# A nanobody against a Cytophagales NUDIX hydrolase

Target, a NUDIX hydrolase from Cytophagales: MLKNMEESASKRLYENKVRVRVCGILVENETILLLKHEGIGNHGFIWSPPGGGLEFNEDVPSTLIREFKEETNLDVEIDKFLFVNEYQSKKHHAIELFFRVIRTGGTEELGNDPEVPDEEQILTELKWISFEELKSIPKDNLHNIFHELDHPRMIVESTGFYKFESISKN

Starting nanobody: EVQLVESGGGLVQPGGSLRLSCAASDYDVSDFDNGWYRQAPGKGREFVAAISEDGGTNYADSVKGRFTISRDNSKNTVYLQMNSLRAEDTAVYYCAAIDVGLLRAQYWGQGTQVTVSS

In silico complex, binder last:
Amino acid sequence: MLKNMEESASKRLYENKVRVRVCGILVENETILLLKHEGIGNHGFIWSPPGGGLEFNEDVPSTLIREFKEETNLDVEIDKFLFVNEYQSKKHHAIELFFRVIRTGGTEELGNDPEVPDEEQILTELKWISFEELKSIPKDNLHNIFHELDHPRMIVESTGFYKFESISKN
Amino acid sequence: EVQLVESGGGLVQPGGSLRLSCAASDYDVSDFDNGWYRQAPGKGREFVAAISEDGGTNYADSVKGRFTISRDNSKNTVYLQMNSLRAEDTAVYYCAAIDVGLLRAQYWGQGTQVTVSS
């Protein structure tokens, strides 16, 4: 009885939590700023907008601005809310909030300090990717928010609620 | 508490082999994408190999054909078989549990040193 409860509690450290990610869509000169996350998915990497997890003691705008600075060295301000994406798998459940942001300062630089391990860091590349180039990137290497768009530039006009399930109904 | 513990590093001659292990406690390795990363002195941490929750594997170009990642769910352990080692493979090797929902390495090991030298 006690052993089963302890094992159940241990599994629930991450299985039974709904987490929130806050992400920024930064578009300049028909290009969008994306980060390469290596080691994720069946195809080895995912290009995704800058962002990060919401912590209990920080609000959404502050999280977005901080994560953007940490990951890209850019200062941004929030222009407007765009949409929500829900990611759900057998073991993980995340709600992702997407905002359009505007650069207010800084020069982009991938936030990767080679002298200190970053426990959260699997980022290997920062790139301004043109909307034309996005069309040629395999869908399996792009965040699902780009999968259902008729054209990638429509991402800044997207609204609503989107869902990605990695596990089909069995 | 979740912990990842790497082992199997050491000193080896060029052309030699090592097998790294990453033993996990307080979570199931099958619940995450798992990866190996390495960091050489004065360089950033770089991707080496990953195995997804569904078993798909991916490798950095620099190690393809020489390294093999695998996972043994019964031992709750992720492995990196390193063959045909070269001097440029010298680094501290870290395993990571990747939270796909948050797009981040949720847990890291403390690292194990691999040194390839004649």

Residues are numbered sequentially along each chain, without an antibody numbering scheme. At the site, the binder's CDR3 lies across target strand residues R19, R21 and Y87, while CDR1 meets target Y14, K91 and H92. CDR2 and the framework hold the target's E38–G44 stretch, and the framework also reaches target D118 and I122.

All structures and effects on binding described here come from a prediction model, not from laboratory tests. Each mutant is compared with the working design, the best so far, which begins as the starting nanobody.

## CDR1 and the middle of CDR3

Binder D31 forms a salt bridge with target K91 and a backbone hydrogen bond to H92, but sits near the like-charged E15. What does D31→G do?

Prediction: Binding is weaker. Glycine only grazes target K91 and H92, and binder W108 loses its hold on target D118 and I122. The aspartate's contacts seem to outweigh any repulsion from E15.

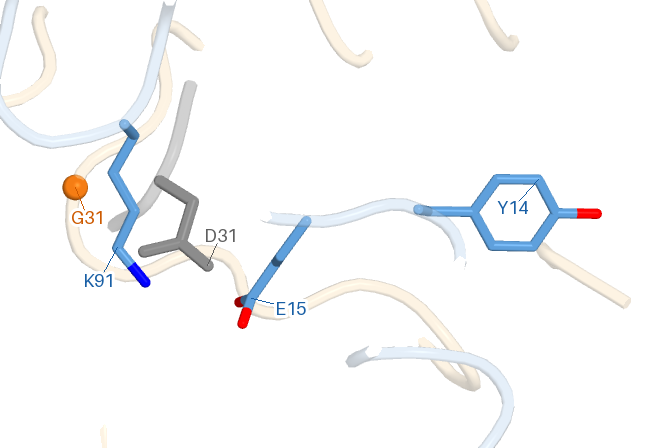
D31→G near target Y14, E15 and K91, with the old side chain gray, the new one orange and target residues blue. In every panel, a dashed line is a polar contact in that particular model; some don't hold up in repeat predictions, and the text doesn't count them.

Binder V100 rests against target I40 and Y87, while G101 skims R21, Y87 and A94. How do V100→M and G101→V fare together?

Prediction: The pair weakens binding. V101 gains contact with target R19, Y87, H92 and A94, but M100 only brushes I40 and H92. Losing the snug V100 fit may be the cost, though neither change is tested alone.

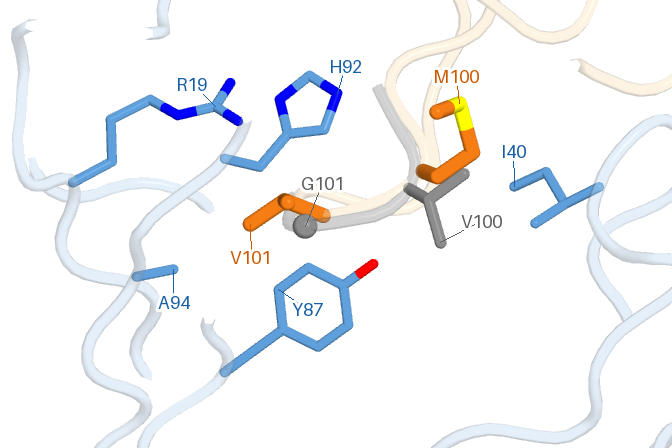
V100→M and G101→V with target R19, I40, Y87, H92 and A94.

Binder A50 in CDR2 lies against target G39, and D99 forms a salt bridge with R19. What follows from A50→K with D99→K?

Prediction: The combination is severely damaging, and the model cannot place the binder reliably. K99 would put a positive charge beside target R19, and K50 might crowd G39; their effects cannot be separated.

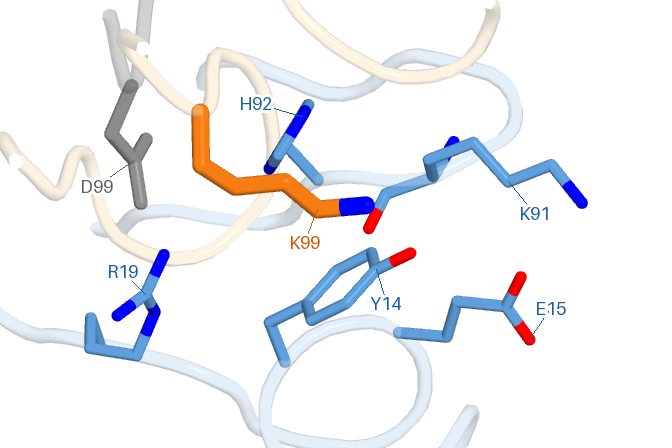
D99→K, laid onto the working design's pose, with target Y14, E15, R19, K91 and H92.

Binder L102 lies against target R19 and R21, making a backbone hydrogen bond to R21. How does L102→K compare?

Prediction: Binding is much weaker, with no dependable binding position. A positive charge beside two target arginines is probably repelled.

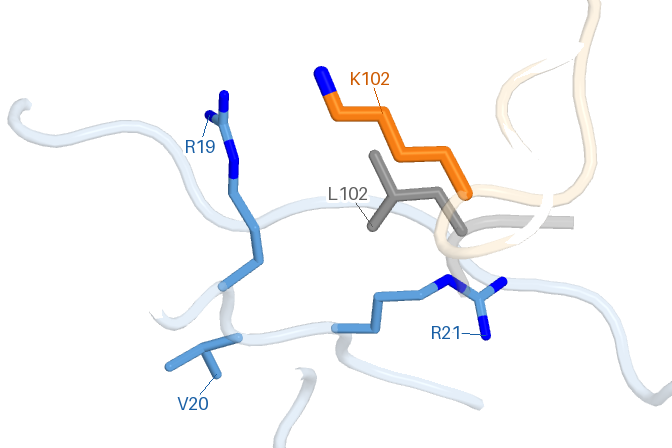
L102→K beside target R19, V20 and R21.

## The edges of the site

Binder R104 makes only glancing contact with target E55 and I122. What happens with R104→K?

Prediction: The change is tolerated, with binding about the same, and is not kept. Lysine settles against target E119. Either positive side chain appears to serve at this loosely engaged position.

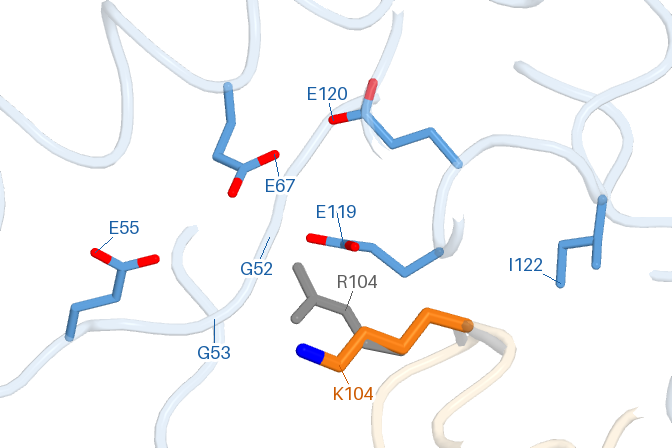
R104→K near target E55, E119 and I122.

Back in CDR1, binder D31 pairs with target K91 and lies near E15. What does the neutral amide of D31→Q bring?

Prediction: It weakens binding. Glutamine touches target K11 and K91 and hydrogen-bonds to E15, but the salt bridge and the backbone bond to H92 disappear. The new contacts apparently do not compensate.

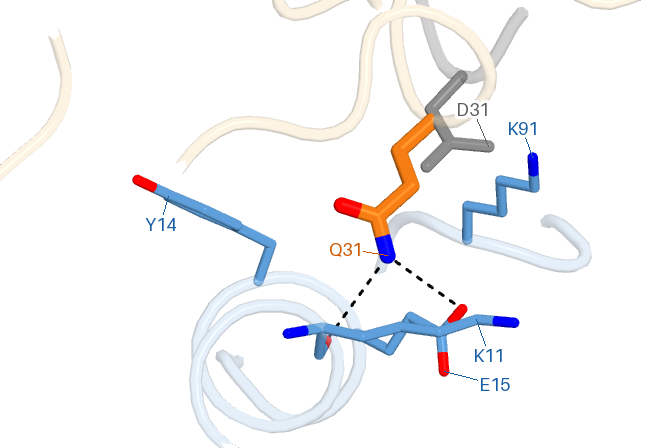
D31→Q among target K11, Y14, E15 and K91.

## Around target R19 and H92

Binder D99 supplies the salt bridge to target R19. What is the effect of D99→G alone?

Prediction: It is highly damaging, and the binder's placement becomes uncertain. Simply removing the side chain is enough, which suggests that the salt bridge anchors CDR3, although glycine may also loosen the loop.

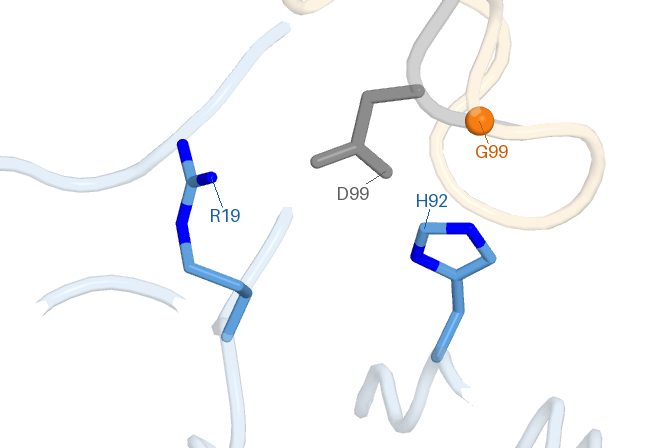
D99→G near target R19 and H92.

Binder F32 nestles against target Y14 and H92. What if F32→I accompanies D99→G, the change at R19's salt-bridge partner?

Prediction: Binding is far weaker, again without a reliable arrangement. Since D99→G does this by itself, the mutant says little about F32.

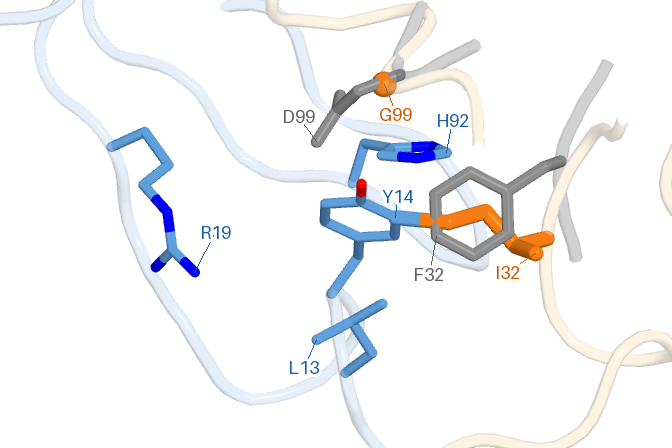
F32→I and D99→G with target L13, Y14, R19 and H92.

Binder G101 sits lightly by target R21, Y87 and A94. How does G101→E fare?

Prediction: The change is damaging. Glutamate touches target H92, but binder D31 loses its backbone bond to that residue, and binder V100 loses contact with target Y87. A long, charged side chain may disturb its neighbours here.

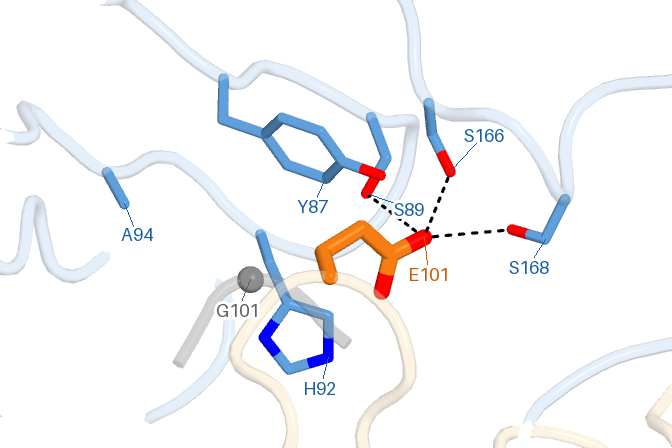
G101→E near target Y87, H92 and A94.

Binder E53 in CDR2 hardly reaches target H92. What comes of E53→M?

Prediction: Binding is stronger, and this mutant becomes the working design. Methionine lies against target H92, and binder I98 gains contact with target G39. A flexible, nonpolar chain probably covers the histidine ring better than a carboxylate, which prefers water.

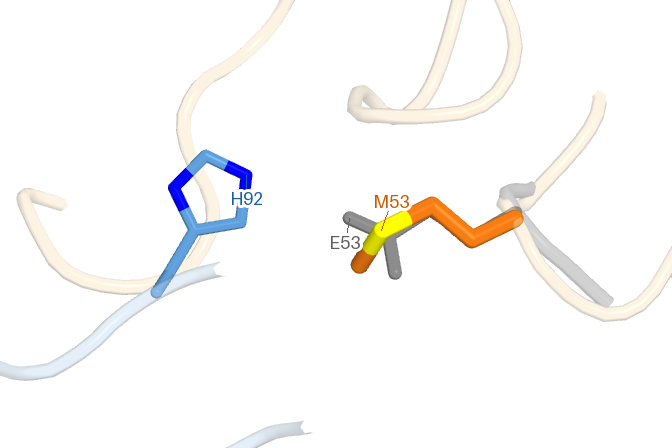
E53→M beside target H92.

## CDR3 along target R21 and I40

Binder L102 leans on target R19 and R21 and bonds to R21 through its backbone. What does L102→M do?

Prediction: It is advantageous and joins M53 in the working design. The contacts are unchanged, so they do not explain the gain. Methionine may mould itself better to the arginines' hydrocarbon stems, without the charge that lysine brought.

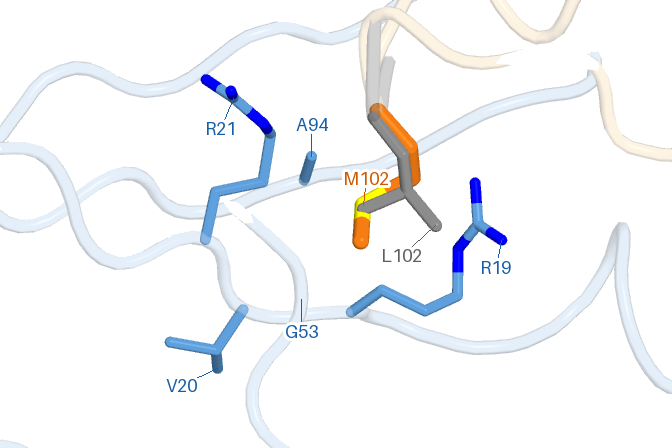
L102→M with target R19, V20, R21, G53 and A94.

Binder I98 sits against target I40 and I122. How does I98→H perform?

Prediction: It weakens binding greatly. Histidine keeps contact with target I40 but not I122, and binder W108 loses its hydrogen bond to the backbone of target D118. A flat, polar ring seems a poor fit between two isoleucines.

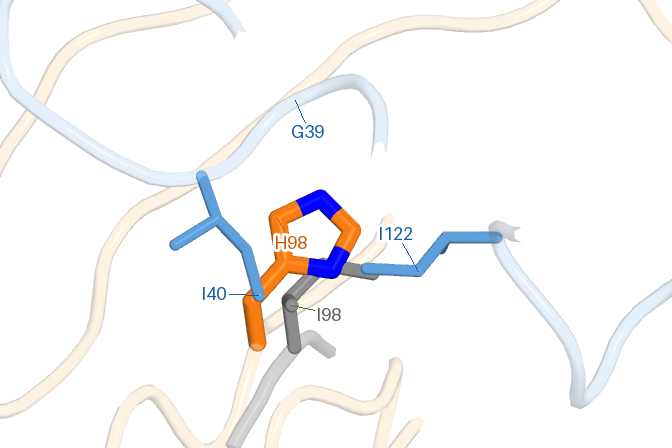
I98→H among target G39, I40 and I122.

In the working design, binder L103 contacts target R21 and H37. What about L103→N?

Prediction: Binding is weaker, although asparagine touches the same residues. The contacts offer no clear explanation; perhaps an amide is costlier to shield from water than leucine.

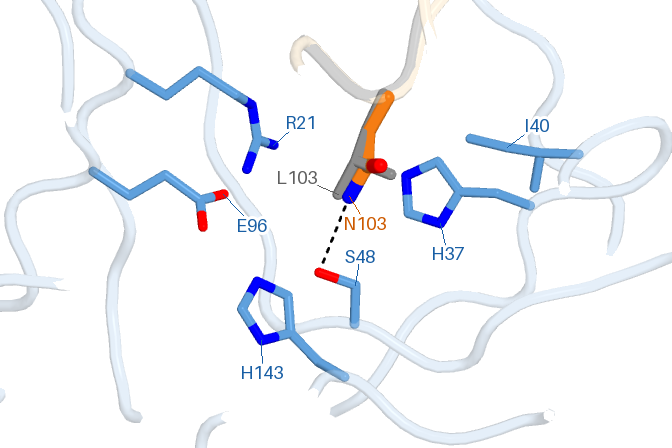
L103→N near target R21, H37 and I40.

## The flanks of the interface

Binder D31 now rests on target K91 and keeps its backbone bond to H92, with E15 still nearby. What does the charge reversal D31→K do?

Prediction: It is strongly damaging. Lysine forms a salt bridge with target E15, but the binder shifts, losing the K91 and H92 contacts and the bond from its W108 to target D118. Like glycine and glutamine, lysine seems unable to hold CDR1 where aspartate does.

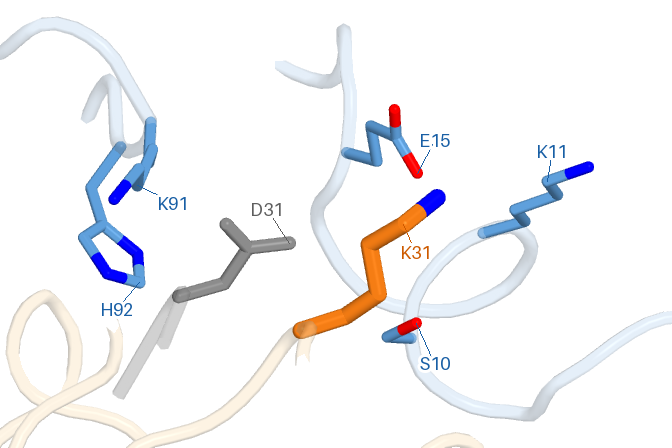
D31→K with target K11, E15, K91 and H92.

Binder A105 only grazes target E119 and I122. What results from A105→P?

Prediction: Binding is much weaker. Proline presses against target D118, E119 and I122, yet binder W108 loses its hydrogen bond to D118. The rigid ring may distort the end of CDR3, despite the added contact.

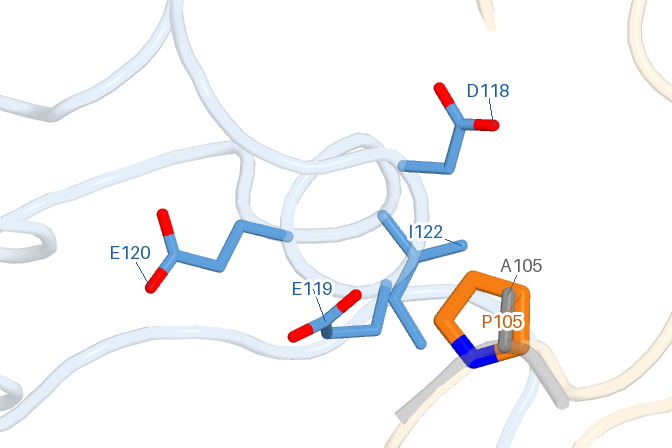
A105→P beside target D118, E119 and I122.

Binder G56 in CDR2 just brushes target N42, and G101 has only light contact with R21, Y87 and A94. How do G56→I and G101→A fare together?

Prediction: They strengthen binding, and both enter the working design. Binder I56 and D54 now lie against target N42, while A101 meets Y87 and H92. A methyl group may fit where valine and glutamate were too large, but neither change can be credited alone.

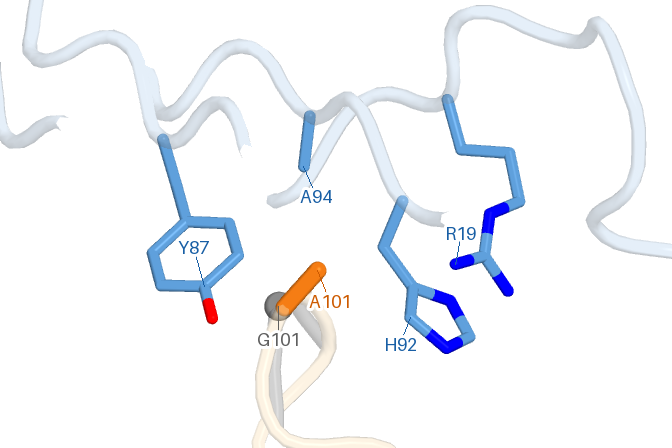
G101→A with target R19, Y87, H92 and A94.

## The whole interface

The best design carries E53→M, G56→I, G101→A and L102→M. Its predicted binding is much stronger than the starting nanobody's, and the model places it with confidence.

Final nanobody: EVQLVESGGGLVQPGGSLRLSCAASDYDVSDFDNGWYRQAPGKGREFVAAISMDGITNYADSVKGRFTISRDNSKNTVYLQMNSLRAEDTAVYYCAAIDVAMLRAQYWGQGTQVTVSS

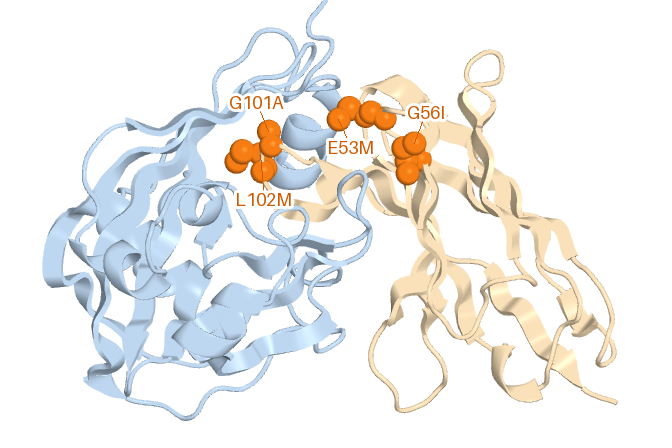
The final complex, with the target pale blue, the binder pale orange and side chains that differ from the start as orange spheres.

Against this target, the predictions favor an acidic binder D99 facing target R19, with nonpolar side chains around it: isoleucine at 98 between target I40 and I122, methionine at 102 along R19 and R21, and leucine at 103. In CDR1 they favor aspartate at 31, beside target K91 and H92, and in CDR2 methionine at 53. Isoleucine at 56 and alanine at 101 are supported only as a pair. Binder F32 and V100 contact the target's aromatic residues, though neither is changed alone.

The predictions argue against lysine at 31 or 102, removing the D99 side chain, polar replacements at 98 or 103, glutamate at 101 and proline at 105. Several weaker mutants also lose the hydrogen bond from binder W108 to target D118, so new contacts seem most useful when they leave the existing anchors in place.